Substitutions in an antibody Fv against 3-phosphoglycerate kinase

A surface built mostly from strands, with charged side chains beside leucine, methionine and threonine, poses a mixed chemical problem: a binder has to cover the nonpolar groups while leaving nearby charges paired or in water. Such was the site on this target, 3-phosphoglycerate kinase from Pseudomonadaceae. All structures and effects on binding described here were computed rather than measured.

Target sequence: MRTFAAATLLLSCLMPAAAQAFPIDLQSQFDGVTVEAETTDMSNIATVLLRNTGNTAALCEATFVNGPERPTPRRVKLAAGESTTISQSFLRAITRVRVTLNCHAS

Starting Fv: VH: QVQLVQSGAEVKKPGASVKVSCKASGYTFTVAVLHWVRQAPGQGLEWMGRILVPFGLAKYAPRLQDRVTMTRDTSTSTVYMELSSLRSEDTAVYYCARFFFKSSVYWGQGTTVTVSS VL: DVVMTQSPLSLPVTLGQPASISCKSSQSFLYSNRRNRLNWFQQRPGQSPRRLIYEISNRDSGVPDRFSGSGSGTDFTLKISRVEAEDVGVYYCMQRGSSPDTFGQGTRLEIK

Here is the predicted structure of the unmutated complex.
């Protein structure tokens, strides 16, 4: 009885190159409100996670820029204690996303 | 108060799969990034991946990406980690963790997964 | 992958004495606008890890001021000015600035 040794599959899995992380430069200005903001990148999406830790409702505007891609600013209103996300996808290759976040009392 | 409550201990045979749950409470579930970290007996912490909850998008450690899947169910505020093709070296305590916002870091209690013949 | 290398891996210390743990990264991860996502975690025996320090030097809420973090570039340090019995455990550095996130190997702190 002859068994062929299973050919060792040298899985030349070219593992797909892990999607490259990109930096998100966040510049924030808070006027009369207390807001925590953090960023994360995933795929071609830049996300800002926001939490209003103050007692005053906040009106926030986020402007995302990826080189020549300059989408319309995004606005959200955050009641005291409320959290939300603001996300922006991009069509062009991403080396760096710049986010300007302005929040003020409303 | 924020809590991350994980599913109970599991014993599996090599080649099987395991799916560990992590139920969140005390915060807005969809405004989160959750991480999975494991620790083999007597060993250090190993990052497995993270999931961006609002989109259900995950990024995995390259050594695990062929075998790990992270998902979420927003209706139950639960994140899942499934690891397939289990090996004895996958025996570990598995933690979910939320440490995205600077003022708050929360860990689940850990789930022991034992892979034995 | 960014490799985080801790030294020492084992750190016996006399109560009341200082302790210092080094963490070196194989490459820089400062791309995020001067934010260095370097964390320090403590794991006491039988417990889940807990964050001590975020962004190199900021203490988490409820962390005693005898803990401090410092560093820049690829070299980071956690210091305990006076070791107490409750400080026994394993300490990990972690970077979140470059995917995948990576931990150091851990430093086991024990009382002599």
């Amino acid at each position: 009885m002859r068994t062929f040794a299973a050919a060792t599959l040298l899985l030349s899995c070219l593992m797909p190159a892990a999607a490259q992380a990109f930096p998100i430069d966040l510049q924030s200005q808070f006027d009369g409100v207390t807001v925590e903001a953090e960023t994360t990148d995933m795929s071609n999406i830049a996300t800002v996670l926001l939490r209003n830790t103050g007692n005053t409702a906040a009106l926030c505007e986020a402007t995302f820029v990826n080189g020549p891609e300059r989408p319309t600013p995004r606005r959200v209103k955050l009641a005291a204690g409320e959290s939300t996300t603001i996300s922006q996808s991009f069509l062009r290759a991403i080396t760096r996303v710049r986010v300007t976040l302005n929040c003020h009392a409303s | 108060q924020v809590q991350l409550v994980q599913s109970g201990a599991e014993v599996k045979k090599p080649g099987a799969s395991v799916k560990v749950s992590c139920k969140a409470s005390g915060y807005t579930f969809t405004v989160a990034v959750l991480h999975w970290v494991r620790q083999a007996p007597g060993q250090g912490l190993e990052w497995m991946g993270r999931i961006l909850v609002p989109f259900g998008l995950a990024k995995y450690a390259p050594r695990l990406q062929d075998r790990v899947t992270m998902t979420r169910d927003t209706s139950t505020s639960t994140v899942y980690m499934e690891l397939s093709s289990l090996r004895s070296e996958d025996t570990a305590v598995y933690y979910c963790a939320r440490f995205f916002f600077k003022s708050s870091v929360y860990w689940g209690q850990g789930t022991t997964v034992t892979v034995s013949s | 992958d960014v490799v985080m290398t801790q030294s020492p891996l084992s750190l016996p210390v006399t109560l009341g004495q200082p302790a210092s743990i080094s963490c070196k990264s194989s490459q820089s991860f400062l791309y995020s606008n001067r934010r260095n996502r370097l964390n320090w975690f403590q794991q006491r025996p039988g417990q889940s890890p807990r964050r001590l320090i975020y962004e190199i030097s900021n203490r988490d809420s409820g962390v005693p001021d005898r803990f401090s973090g410092s560093g820049s570039g690829t070299d980071f340090t956690l210091k305990i000015s006076r070791v107490e019995a409750e400080d026994v455990g394993v300490y990990y550095c972690m970077q979140r600035g470059s995917s995948p996130d990576t931990f150091g190997q851990g430093t086991r702190l024990e009382i002599k």

The prefixes H: and L: mark the antibody's heavy and light chains, and residues without a prefix belong to the target. Numbering is sequential along each chain. Each mutant was made from, and compared with, the best design up to that point, called the baseline.

The first mutant combined H:Lys59 to Phe with L:Arg37 to Phe. The lysine had rested against Met42, and the arginine had hydrogen bonded to the side chain and backbone of Thr39. Computed binding stayed about level, and neither substitution was kept. H:Phe59 touched Ala19, Ala21 and Met42, whereas L:Phe37 found no lasting partner. Added nonpolar contact may have offset the lost hydrogen bonds, but the effects were not separated.

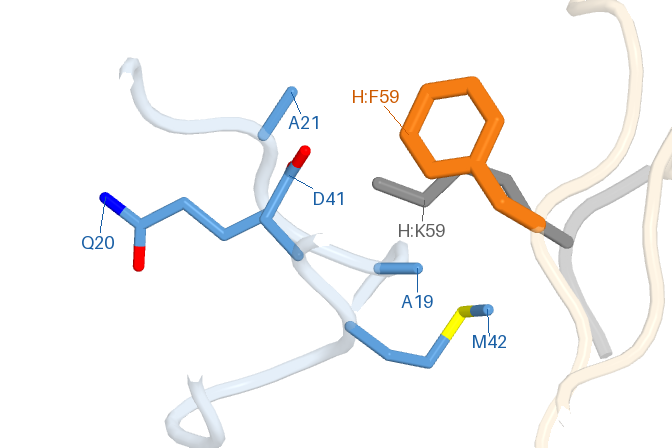
H:Lys59 to Phe, with the old side chain gray, the new one orange and target residues, including Ala19, Ala21 and Met42, blue. In every panel, a dashed line is a polar contact in that particular model; the discussion ignores those that don't recur across predictions.

H:Phe100 to Asn replaced a ring in CDR-H3 that lay against Glu38 and Leu49. The substitution was predicted to be harmless but offered no gain, so the baseline stood. Asparagine retained only the Glu38 contact, while Arg51 gained a hydrogen bond from H:Ser104 and a like-charged neighbor in H:Arg98. The ring's contact with Leu49 appeared dispensable.

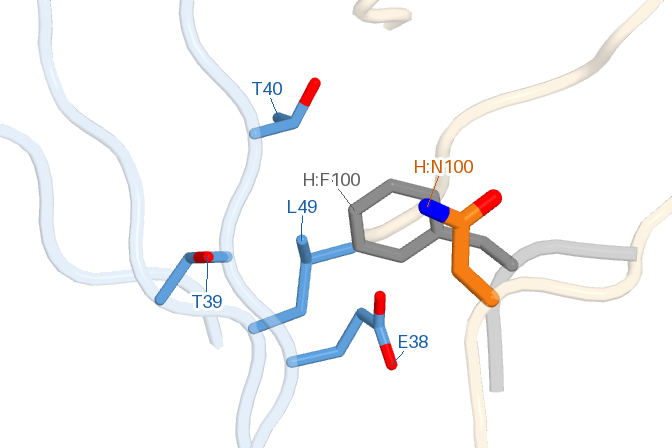
H:Phe100 to Asn beside Glu38, Thr39, Thr40 and Leu49.

H:Phe100 to Lys put a positive charge in the same spot beside Glu38 and Leu49. Predicted affinity was lower, and the mutant was dropped. The lysine sat close to Arg51, and L:Arg37 lost its hydrogen bond to the Thr39 backbone. Since neutral asparagine had been tolerated, repulsion from Arg51 was a likelier cause than removal of the ring.

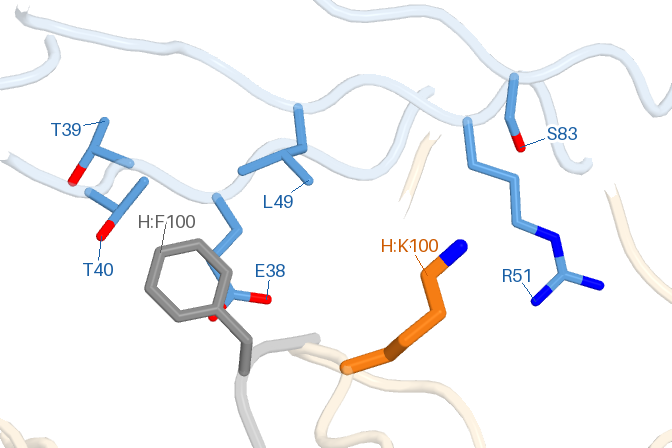
H:Phe100 to Lys with Glu38, Leu49 and Arg51 among its neighbors.

H:Lys102 to Arg altered a CDR-H3 residue that had no persistent contact with the target. The calculation had no clear preference, and lysine stayed. The arginine likewise found no partner, although L:Arg37 traded a hydrogen bond to Thr39 for a salt bridge with Glu38. Swapping similar charges away from the contact surface probably mattered little.

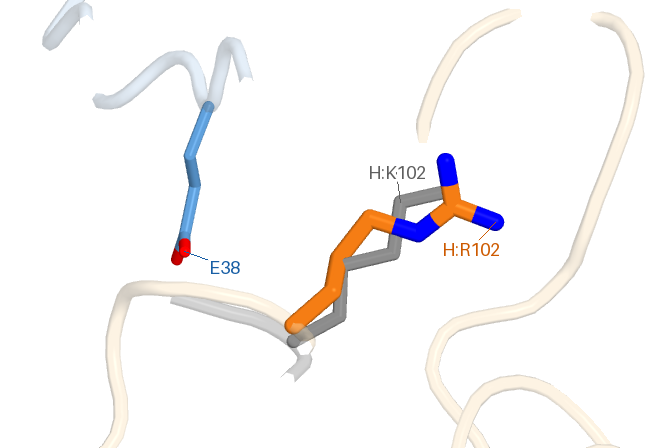
H:Lys102 to Arg, shown with Glu38.

In CDR-L1, L:Tyr31 to Ile exchanged a ring resting on Pro23 for a branched aliphatic group. Predicted affinity hardly moved, leaving the baseline in place. Isoleucine did not hold the proline, and the hydrogen bond from L:Arg37 to the Thr39 backbone disappeared. Aromatic rings often stack well on proline, but this pairing seemed to contribute little.

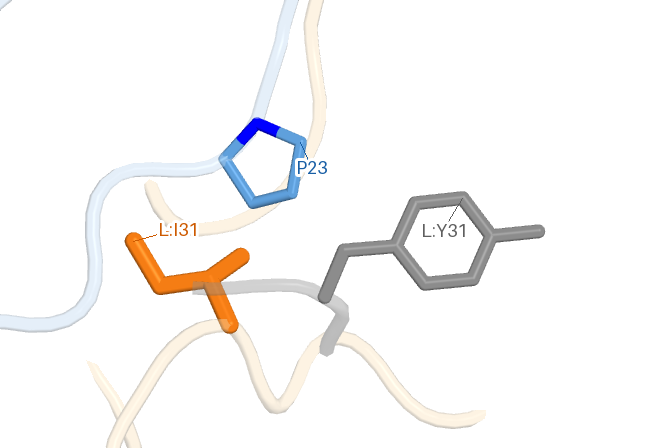
L:Tyr31 to Ile near Pro23.

H:Leu52 to Trp enlarged a CDR-H2 side chain nestled among Thr40, Met42 and Thr47. Computed binding went down sharply, and leucine was retained. The mutant could not be placed reliably on the target, so its contacts were unknown. The indole was plausibly too large for a space that leucine already filled.

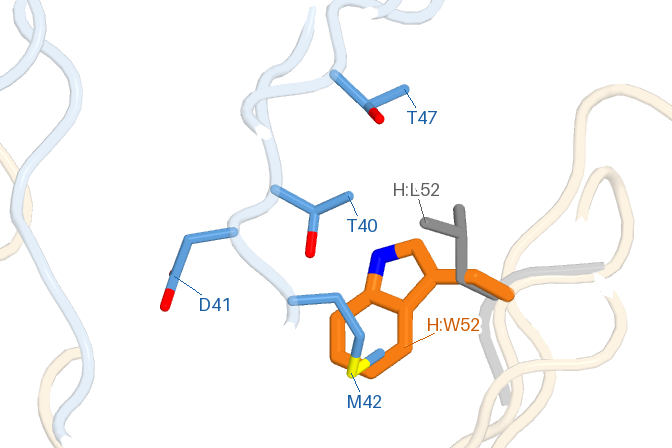
H:Leu52 to Trp, with the mutant laid onto the baseline's pose beside Thr40, Asp41, Met42 and Thr47.

L:Ser32 to Gln lengthened a CDR-L1 residue that only grazed Asp25. It was predicted neither to improve nor to impair binding and was not adopted. Glutamine brushed Ile24 and Leu26 instead, apparently exchanging one marginal interaction for another.

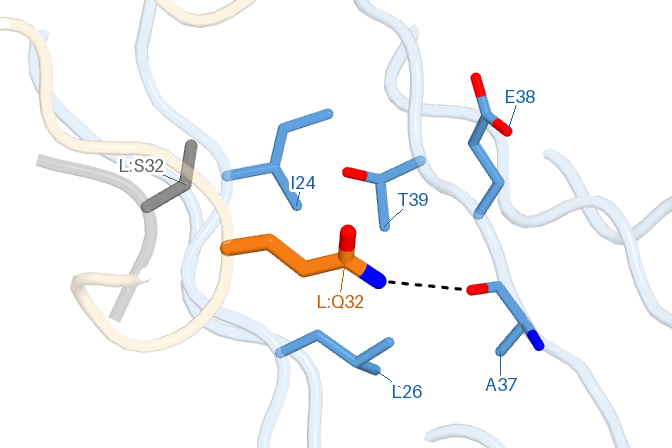
L:Ser32 to Gln near Ile24 and Leu26, with the old binder laid onto the new pose.

In CDR-H1, H:Ala32 to Phe placed a ring where a methyl group had just reached Leu49. Computed binding was essentially unchanged, so alanine remained. The ring lay against Ser83, and H:Arg98 came close to Arg51. There was room for the bulk, but a small polar serine probably offered it little useful surface.

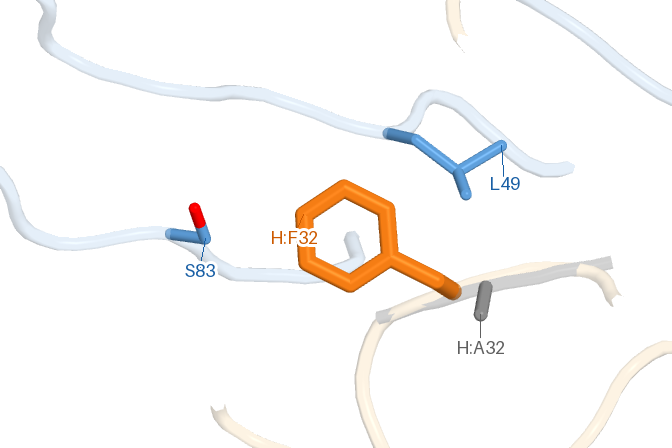
H:Ala32 to Phe beside Leu49 and Ser83.

H:Thr30 to Met changed a residue of the same loop that skimmed Thr85. This substitution was neither favored nor disfavored by the calculation and was set aside. Methionine made equally faint contact with Thr85, suggesting a position too peripheral for extra length to matter.

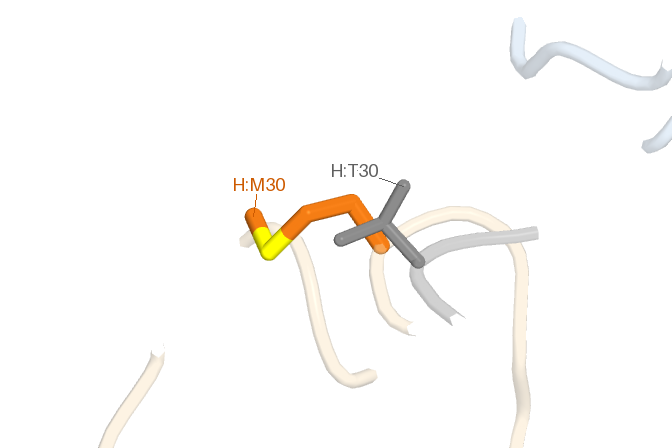
H:Thr30 to Met, with no target residue close enough to be drawn.

L:Tyr31 to Asn replaced the ring on Pro23 with a small amide. Predicted affinity was about the same, and the starting design remained the baseline. Asparagine had no stable contact, and L:Arg37 again let go of the Thr39 backbone. The similar behavior of polar and aliphatic replacements implied that little depended on this side chain.

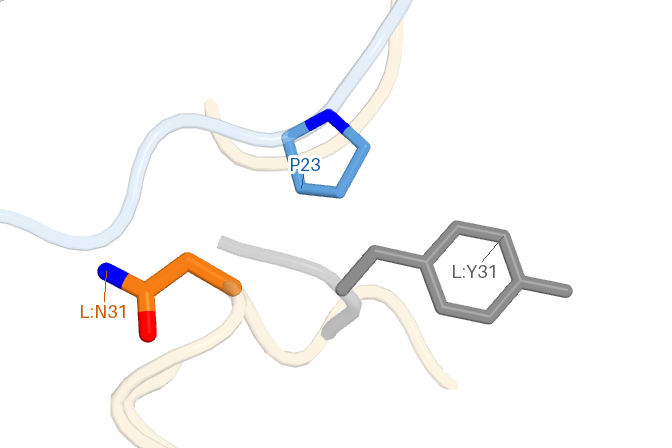
L:Tyr31 to Asn, shown with Pro23.

The next mutant paired H:Phe100 to Gly with L:Ser99 to Asp. The phenylalanine had covered Glu38 and Leu49, while the serine, in CDR-L3, had scarcely met Ala21. Computed binding went up, and this mutant became the baseline. Glycine only grazed Glu38, and the aspartate settled against Ala21. Elsewhere, H:Lys59 left Met42 and H:Arg98 approached Arg51. Removing the side chain may have let CDR-H3 seat itself better, but this comparison could not assign the gain to either substitution.

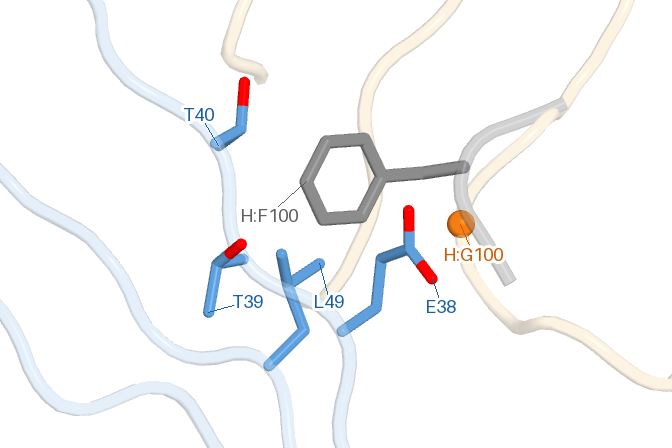
H:Phe100 to Gly with Glu38, Thr39, Thr40 and Leu49.

H:Phe101 to Ile changed the adjacent ring, which in the new baseline spanned Glu36, Leu49, Leu50 and Arg51. The substitution was predicted to impair binding and was discarded. Isoleucine touched Glu38 instead, and H:Ser103 lost a hydrogen bond to Arg51, although H:Lys59 regained Met42. A flat ring could probably cover the leucines and the arginine together in a way that a shorter, branched group could not.

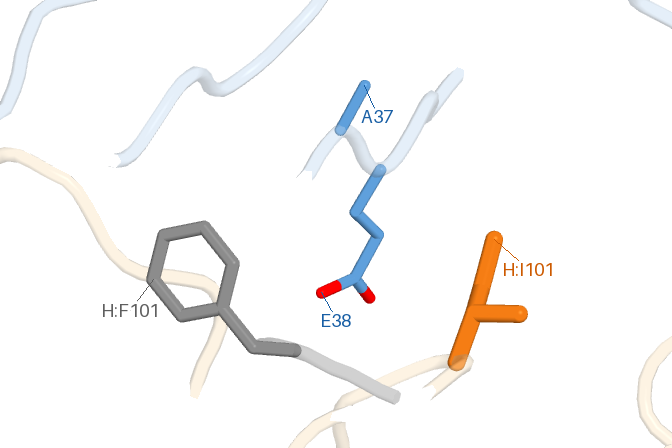
H:Phe101 to Ile near Ala37 and Glu38, with the old binder laid onto the new pose.

In CDR-H2, H:Phe55 to Leu replaced a ring that leaned on Ser87. Predicted affinity was higher, and the leucine was carried forward. It lay against Ile45, and neighboring H:Pro54 came to rest on Thr85, while L:Asn33 lost contact with Asp25. Pairing two aliphatic side chains likely suited this patch better than setting a ring against a hydroxyl group.

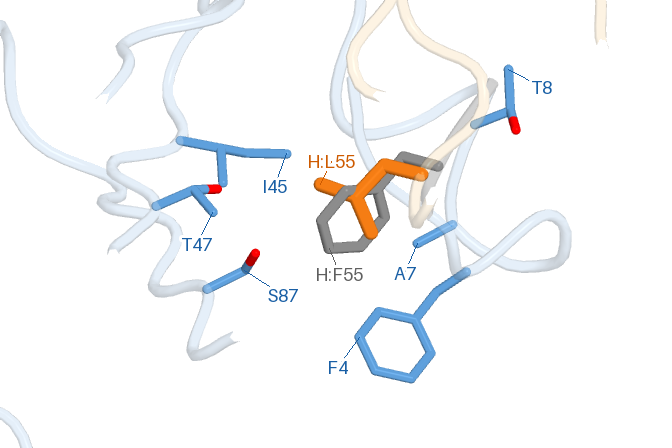
H:Phe55 to Leu among target residues including Ile45, Thr47 and Ser87.

H:Gly100 to Asn restored a side chain where glycine had lightly touched Glu38. The calculation disfavored it, so glycine stayed. Asparagine made only glancing contact with Glu38 and Leu49. H:Ser104 gained a hydrogen bond to Arg51 and H:Arg98 moved away from that arginine, but H:Val33 lost Thr40 and L:Arg37 lost a salt bridge it had formed with Glu38. Even a modest side chain seemed to unseat the surrounding residues. Because asparagine had earlier matched phenylalanine, this suggested that glycine had contributed to the gain it shared with L:Asp99.

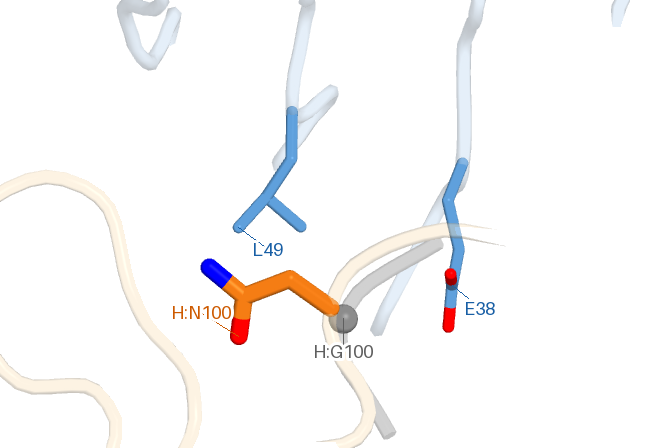
H:Gly100 to Asn beside Glu38 and Leu49.

L:Tyr31 to Ala cut the side chain on Pro23 back to a methyl group. The truncation was predicted to be harmless, though not helpful, and was not kept. Alanine still reached Pro23, while H:Leu52 lost contact with Thr40. The tyrosine ring appeared optional in this baseline too.

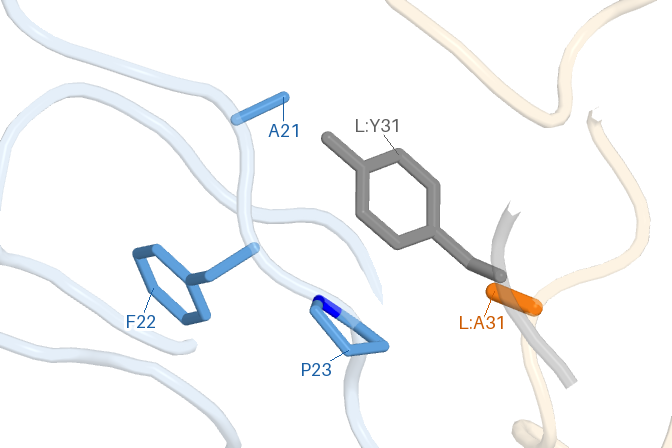
L:Tyr31 to Ala with Ala21, Phe22 and Pro23.

H:Pro54 to Ser replaced the rigid CDR-H2 residue lying on Thr85. It was predicted to improve binding and joined the baseline. Serine made only slight contact with Thr85, and nothing was gained elsewhere, so the contacts did not explain the result. Greater backbone freedom in the loop was one possibility.

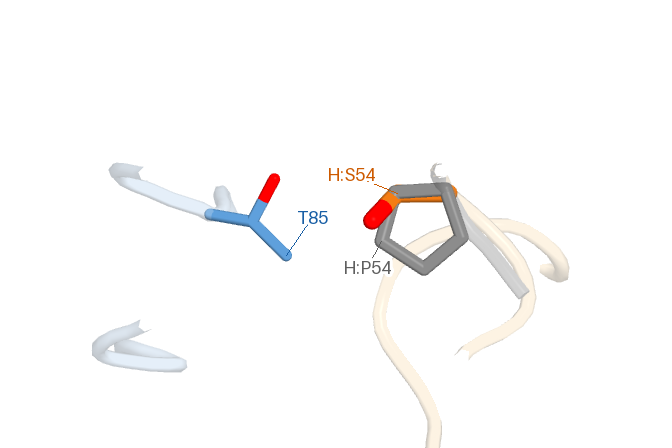
H:Pro54 to Ser near Thr85.

L:Tyr31 to His put a smaller, more polar ring in place of the one against Pro23. Computed binding held steady, and tyrosine was retained. Histidine left the proline and just brushed Asp25, consistent with a position that tolerated varied chemistry.

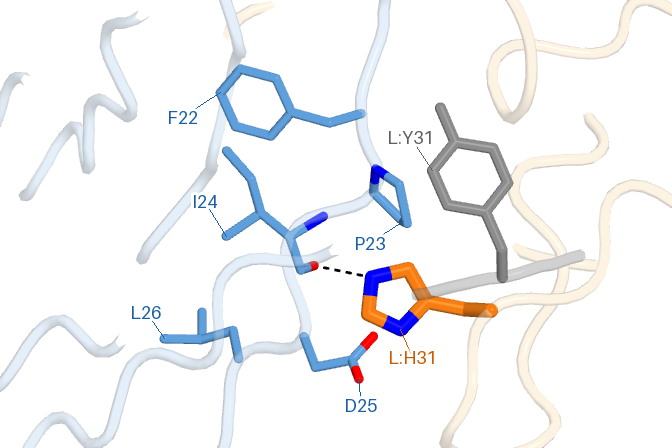
L:Tyr31 to His alongside the target segment from Phe22 to Leu26.

The best design overall carried H:Pro54 to Ser, H:Phe55 to Leu, H:Phe100 to Gly and L:Ser99 to Asp. The calculation strongly favored it over the starting Fv, and its interface was predicted with confidence.

Final Fv: VH: QVQLVQSGAEVKKPGASVKVSCKASGYTFTVAVLHWVRQAPGQGLEWMGRILVSLGLAKYAPRLQDRVTMTRDTSTSTVYMELSSLRSEDTAVYYCARFGFKSSVYWGQGTTVTVSS VL: DVVMTQSPLSLPVTLGQPASISCKSSQSFLYSNRRNRLNWFQQRPGQSPRRLIYEISNRDSGVPDRFSGSGSGTDFTLKISRVEAEDVGVYYCMQRGSDPDTFGQGTRLEIK

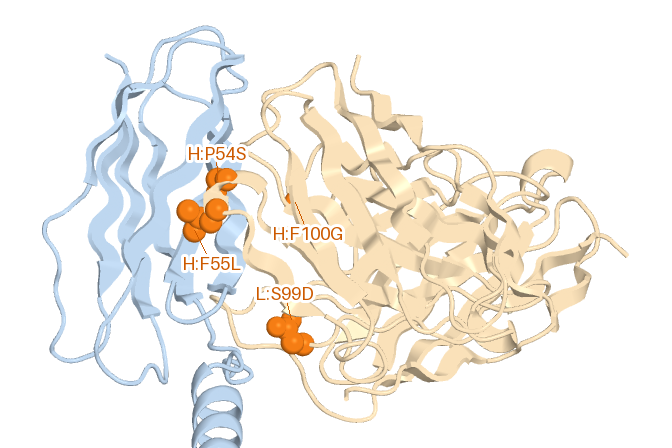
The whole final complex, with the target pale blue, the binder pale orange and the side chains that differ from the start as orange spheres.

Taken together, the predictions favored a binder whose heavy chain covered the target's strands with moderately sized nonpolar groups. H:Leu52 fitted among Thr40, Met42 and Thr47, with H:Leu57 also on Met42 and H:Leu55 on Ile45. H:Val31 covered Leu49 and Ser83 through Thr85, and H:Val33 bridged Thr40 and Leu49, although these valines and H:Leu57 were never varied. An aromatic ring was preferred at H:Phe101, across Glu36, Leu49, Leu50 and Arg51. Next to these contact residues, the calculation favored the small, flexible H:Gly100 and H:Ser54.

Polar contacts surrounded this core in the final model. H:Ser103 hydrogen bonded to Glu36 and Arg51, L:Arg37 to Thr39, and L:Ser32 and L:Asn33 to the backbones of Ile24 and Leu26, respectively. Salt bridges joined H:Lys59 to Asp41 and L:Arg96 to Glu38. Their individual worth was not established, nor was that of L:Asp99, which touched Ala21 but lay near the like charge of Asp41. The substitutions tried at H:Thr30, H:Ala32, H:Lys102, L:Tyr31 and L:Ser32 made little predicted difference. What the predictions argued against was lysine or asparagine in place of H:Gly100, a branched aliphatic group in place of H:Phe101 and, most strongly, the bulk of tryptophan in place of H:Leu52.